# A nanobody against a CHY-type domain

Our target is a CHY-type domain-containing protein, possibly just one domain of it. The site we are looking at spans two helical regions and the loops around them.

Here is the target: MRQERPRVLGPVVDAETRCIHYSTPLDVIAIRFRCCGEFYPCHICHAESVDHPAEQWSADERADRAVLCGPCGYRLTITEYARAEACPACAAPFNPGCKLHWELYFQV

And here is our starting nanobody: EVQLVESGGGVVQPGGSLRLSCAASGFTVSDYVMYWYRQAAGIERELIAAIYTKGGTFYVDSVKGRFTISRDNSENTMYLQMNSLRAEDTGLYYCARGPRDPSYGYELEYYIWGQGTLVTVSS

Numbering runs sequentially along each chain, with no antibody scheme, and every substitution is in the binder. All the structures and effects come from a predictive model, so real binding may differ.

## The aromatic residues of the binding loops

We begin with phenylalanine 58 to tyrosine in CDR2 and tyrosine 106 to methionine in CDR3. Predicted binding is far weaker than at the start. Originally, Phe58 rests against the target's Ala54, Gln56, Glu103 and Leu104, while Tyr106 lies among target residues including Tyr22, Asn95 and His101 and hydrogen-bonds to Asp27. The variant cannot be placed reliably, so its contacts are unknown.

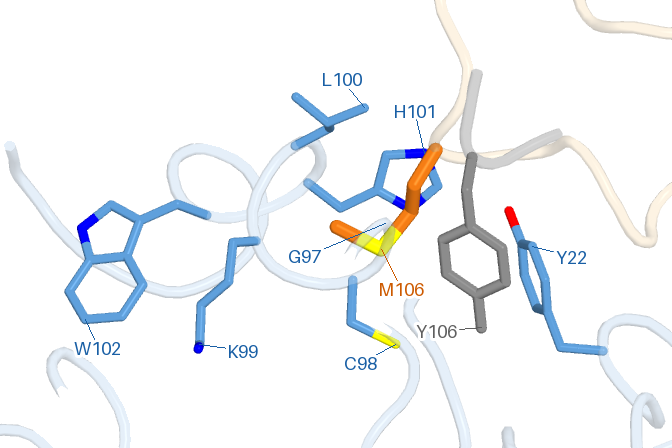
Tyrosine 106 to methionine, overlaid on the earlier pose, with the old side chain gray, the new one orange and target residues including Tyr22 and His101 blue. In every panel, a dashed line is a polar contact in that particular model; only those that persist from model to model count as bonds in the text.

Back at the start, take tyrosine 52 to valine with phenylalanine 58 to glutamate. The predicted effect is strongly negative. Tyr52 normally hydrogen-bonds to the target's His43 and covers Ile44 and Ala47. No dependable pose remains, perhaps because removing both CDR2 rings leaves hydrophobic helix surfaces uncovered.

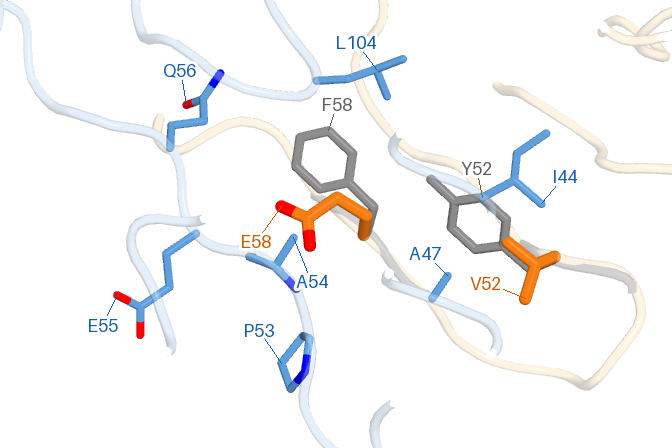
Tyrosine 52 to valine and phenylalanine 58 to glutamate, overlaid on the earlier pose near target Ile44, Ala47 and Leu104.

What about tyrosine 35 to glycine, in CDR1, with tyrosine 106 to phenylalanine? Predicted binding is much weaker, and the pose is uncertain. Phenylalanine lacks the hydroxyl for bonding to target Asp27. Tyr35 only grazes target His43, but glycine might loosen the nanobody itself, so either substitution could be responsible.

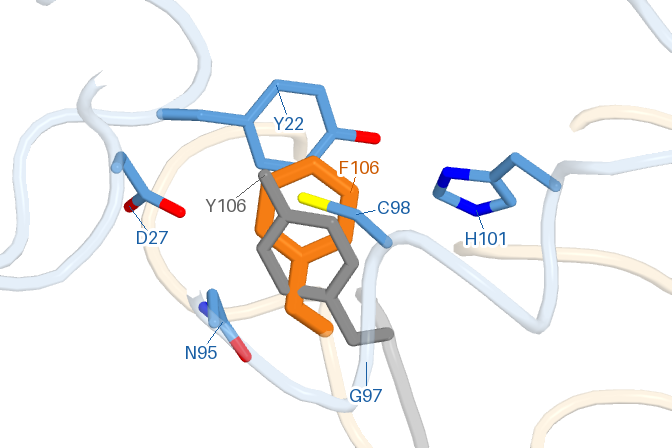
Tyrosine 106 to phenylalanine, beside target Tyr22, Asp27 and His101.

Pairing tyrosine 52 to asparagine with tyrosine 106 to asparagine has a large negative predicted effect. We get no trustworthy complex. Asparagine can form hydrogen bonds, but is probably too short to replace the rings against target His43 and Tyr22.

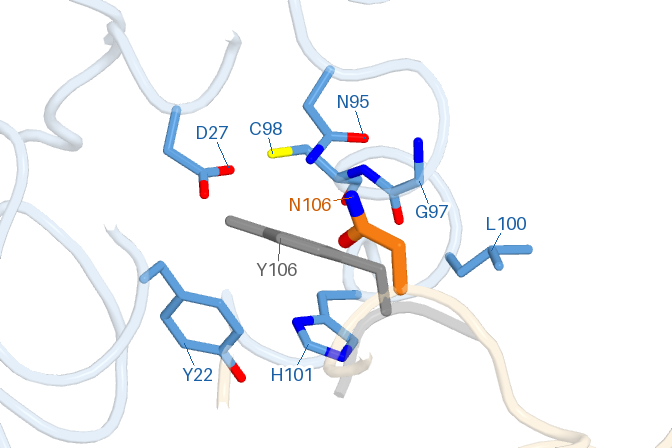
Tyrosine 106 to asparagine, overlaid on the earlier pose near target Tyr22, Asp27 and Asn95.

Next, tyrosine 35 to leucine with serine 103 to tyrosine makes predicted binding far weaker. Both original contacts are light, with CDR3's Ser103 just brushing target Thr24, so they do little to explain why this variant finds no clear pose.

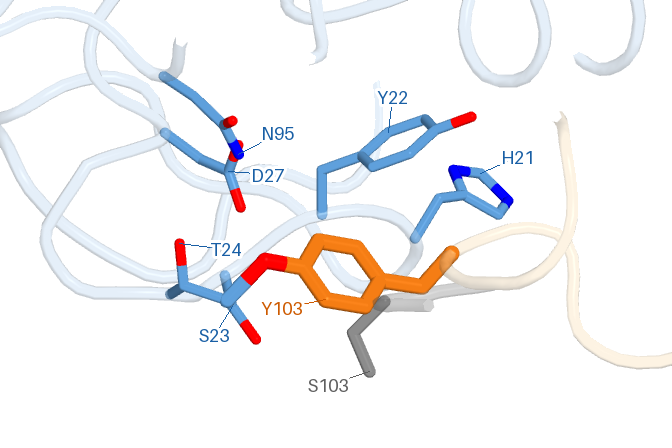
Serine 103 to tyrosine, near target Tyr22, Ser23 and Thr24.

Combine tyrosine 35 to leucine with tyrosine 106 to glutamate, and predicted binding is again much weaker. The placement is unreliable, but glutamate could be repelled by target Asp27, the tyrosine's former partner. The start remains the best design so far.

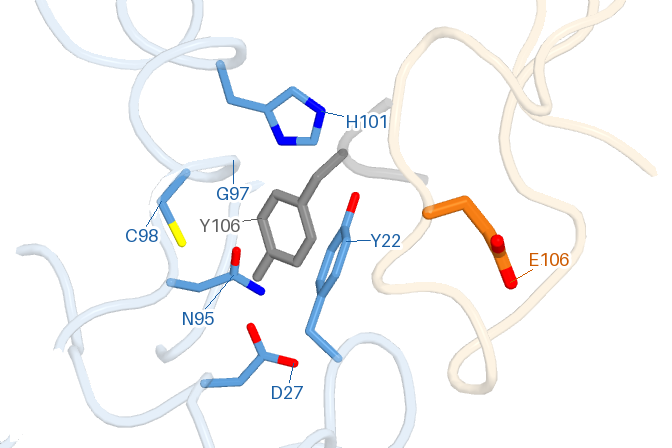
Tyrosine 106 to glutamate, overlaid on the earlier pose near target Asp27, Asn95 and His101.

## CDR2, CDR3 and the rim of the site

Now consider glycine 56 to threonine in CDR2 with tyrosine 104 to serine in CDR3. Predicted binding is stronger. Neither original residue has a steady contact, whereas Thr56 lightly meets target Ala47, Val50, His52 and Pro53, and Ser104 brushes target Thr24. The rim may fit better, though we cannot credit either alone. Both carry forward.

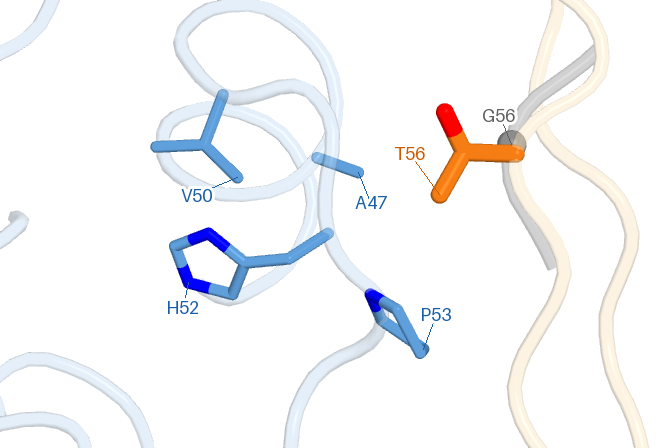
Glycine 56 to threonine, beside target Ala47, Val50, His52 and Pro53.

On that design, phenylalanine 58 to tyrosine alone has a negative predicted effect. The tyrosine gains hydrogen bonds to the backbone of target Glu103 and Leu104, but gives up contact with Gln56. Elsewhere, binder Lys54 leaves target Glu48, and binder Tyr106 leaves target Gly97 and Cys98. Apparently the added bonds do not repay the lost packing, so phenylalanine stays.

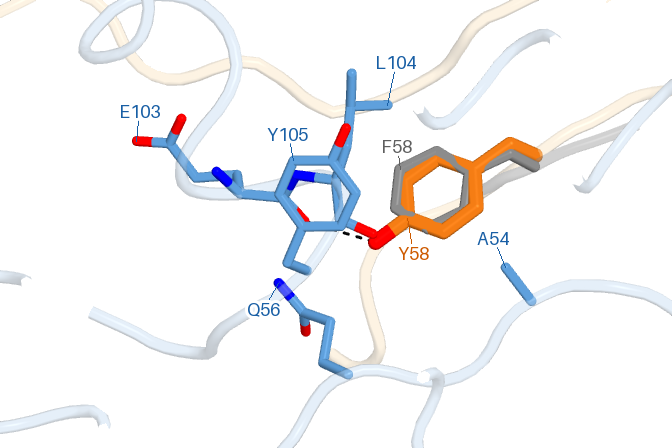
Phenylalanine 58 to tyrosine, among target Ala54, Gln56, Glu103 and Leu104.

With serine 103 to threonine, predicted binding becomes stronger, and we have a new best design so far. Serine skims target Ser23 and Thr24, threonine only Ser23, and binder Lys54 loses contact with target Glu48. These contacts don't explain the gain; perhaps the branched side chain steadies CDR3.

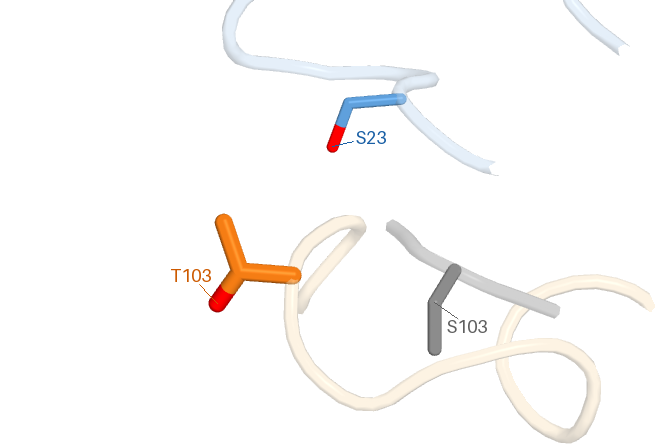
Serine 103 to threonine near target Ser23, with the old binder overlaid on the new pose.

Further along CDR3, tyrosine 111 to valine weakens predicted binding. The tyrosine leans on target Leu100 and hydrogen-bonds to His101, while valine hardly reaches either. The pose shifts, bringing binder Asp101 near the similarly charged target Glu48. Reach and a polar tip both seem useful here.

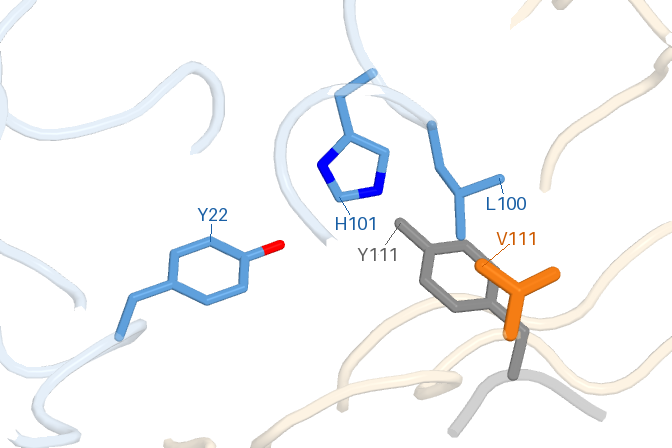
Tyrosine 111 to valine, beside target Tyr22, Leu100 and His101.

For threonine 56 to valine with glutamate 109 to tyrosine, the predicted effect is negative. Position 56 grazes target Ala47 either way, and position 109, in CDR3, has no steady partner before or after. Polarity falls at both positions, but the contacts offer no explanation.

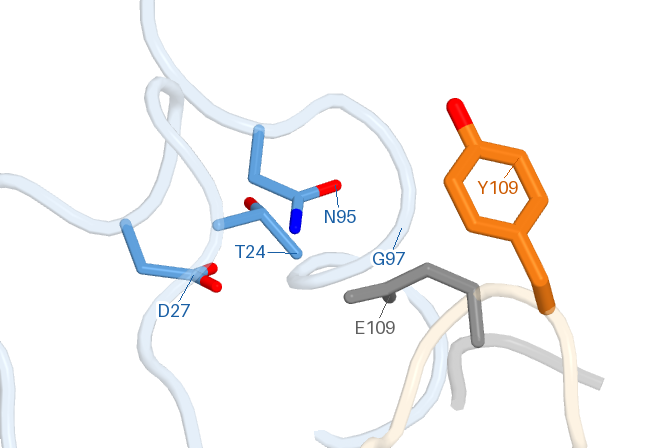
Glutamate 109 to tyrosine, with target Thr24, Asp27, Asn95 and Gly97.

Then comes tyrosine 35 to asparagine with phenylalanine 58 to tryptophan, and predicted binding is far weaker. In the best design so far, Tyr35 sits against target His43, and Phe58 still lies between target Ala54 and Leu104. Asparagine may leave a gap and tryptophan may crowd its space, but without a credible pose we can only infer that.

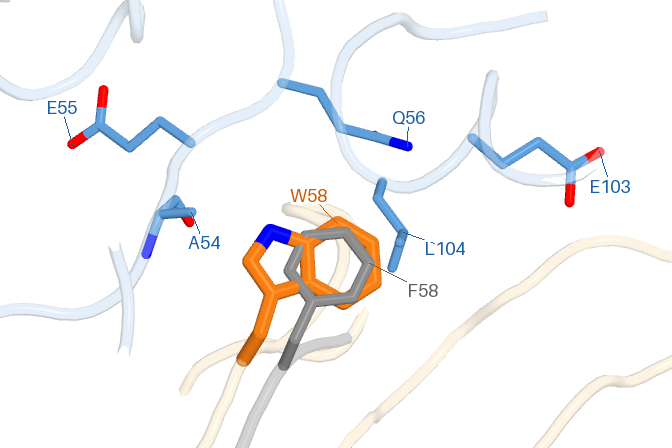
Phenylalanine 58 to tryptophan, among target Ala54, Gln56, Glu103 and Leu104.

## The flanks of CDR3 and the target helices

Let's turn to glycine 98 to methionine with proline 99 to aspartate. The predicted effect is positive, and both carry forward. Neither position has a steady contact beforehand; now Met98 lies against target Leu100, a natural hydrophobic pairing, while Asp99 remains without a partner.

The pose also shifts. Binder Tyr35 moves from target His43 to Leu104, Lys54 regains target Glu48, and Thr56 hydrogen-bonds to the backbone of target Ala47, although Phe58 loses target Glu103. The gain could come from the methionine, from reshaping the loop, or from both.

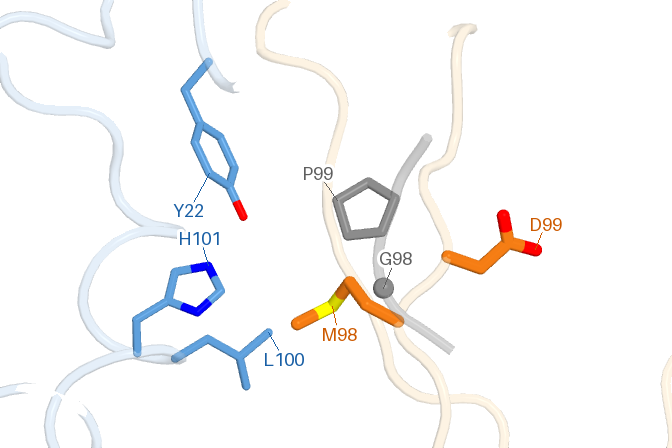
Glycine 98 to methionine and proline 99 to aspartate, with target Tyr22, Leu100 and His101.

From there, lysine 54 to arginine in CDR2 with tyrosine 111 to alanine leaves predicted binding much weaker. Arginine trades packing against target Glu48 for a bond to its backbone, alanine scarcely reaches target Leu100, and binder Thr56 lets go of target Ala47. Given the earlier valine variant at 111, the missing ring is a plausible contributor.

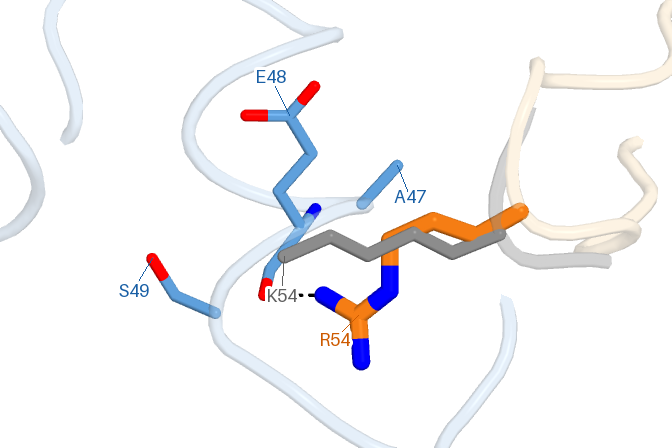
Lysine 54 to arginine, beside target Ala47, Glu48 and Ser49.

How about methionine 98 to glutamate with tyrosine 106 to serine? Predicted binding is weaker. In a shifted pose, Glu98 hydrogen-bonds to target Tyr22 and His101, replacing methionine's contact with Leu100. Tyr106, which by now rests on target Leu26, Asn95 and Pro96, gives way to a serine with no lasting contact. The new polar bonds seem not to make up for the lost nonpolar surface.

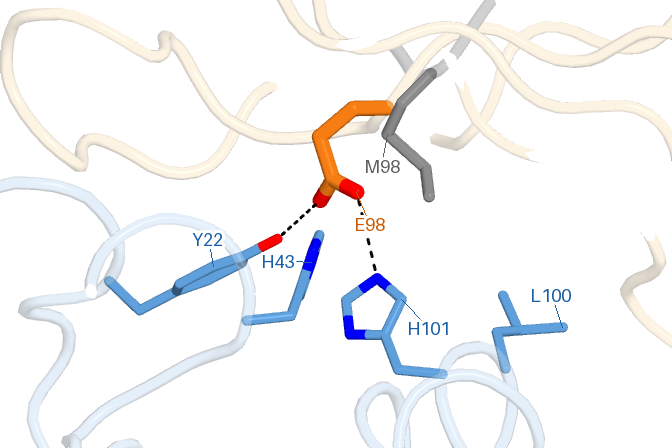
Methionine 98 to glutamate, among target Tyr22, His43, Leu100 and His101.

Glutamate 107 to tyrosine with glutamate 109 to aspartate has a strongly negative predicted effect. In the best design so far, Glu107 touches target Thr24, and Glu109 hydrogen-bonds to target Tyr22 and His101. The pose moves, putting Tyr107 against target His21 and Tyr22. The shorter Asp109 bonds to target Asn95 instead and sits near Asp27, so lost bonds and charge repulsion probably both contribute.

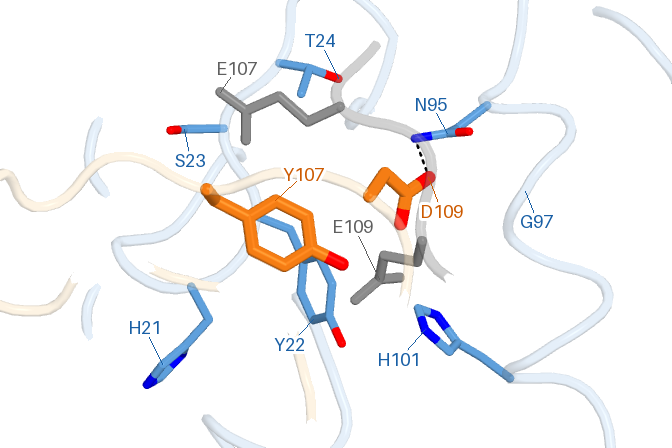
Glutamate 107 to tyrosine and glutamate 109 to aspartate, near target His21, Tyr22, Asn95 and His101.

## The interface as a whole

The best design overall combines glycine 56 to threonine, glycine 98 to methionine, proline 99 to aspartate, serine 103 to threonine and tyrosine 104 to serine. Its predicted binding is far stronger than the start's, with moderate confidence in the modelled interface.

Here is its sequence: EVQLVESGGGVVQPGGSLRLSCAASGFTVSDYVMYWYRQAAGIERELIAAIYTKGTTFYVDSVKGRFTISRDNSENTMYLQMNSLRAEDTGLYYCARMDRDPTSGYELEYYIWGQGTLVTVSS

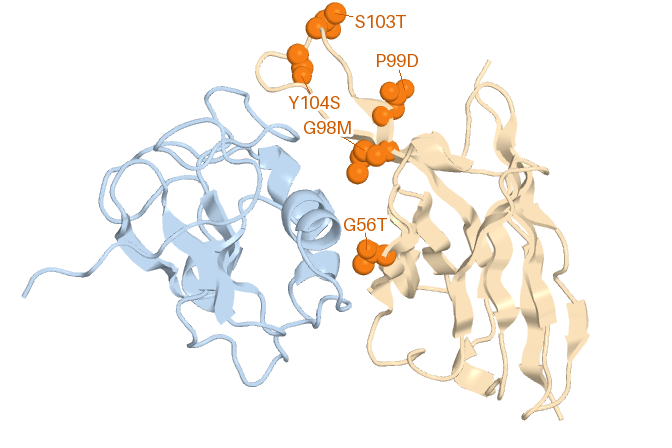
The final complex, with the target pale blue, the binder pale orange and the side chains that differ from the start as orange spheres.

So what does this target want? The predictions favor aromatic and hydrophobic side chains over its helices: binder Tyr52 on target His43, Ile44 and Ala47, binder Tyr35 and Phe58 on target Leu104, and binder Met98 and Tyr111 on target Leu100. They also favor tyrosine at binder position 106, against target Asn95, and a glutamate at 109 long enough to reach target Tyr22 and His101. At the rim, small polar residues suit binder positions 56, 103 and 104.

Only the preferences at 58, 103 and 111 rest on single substitutions; the rest come from pairs. With that caution, the predictions argue against shrinking the contacting rings, enlarging Phe58, bringing acidic groups near target Asp27 or Glu48, and giving up packing for extra hydrogen bonds.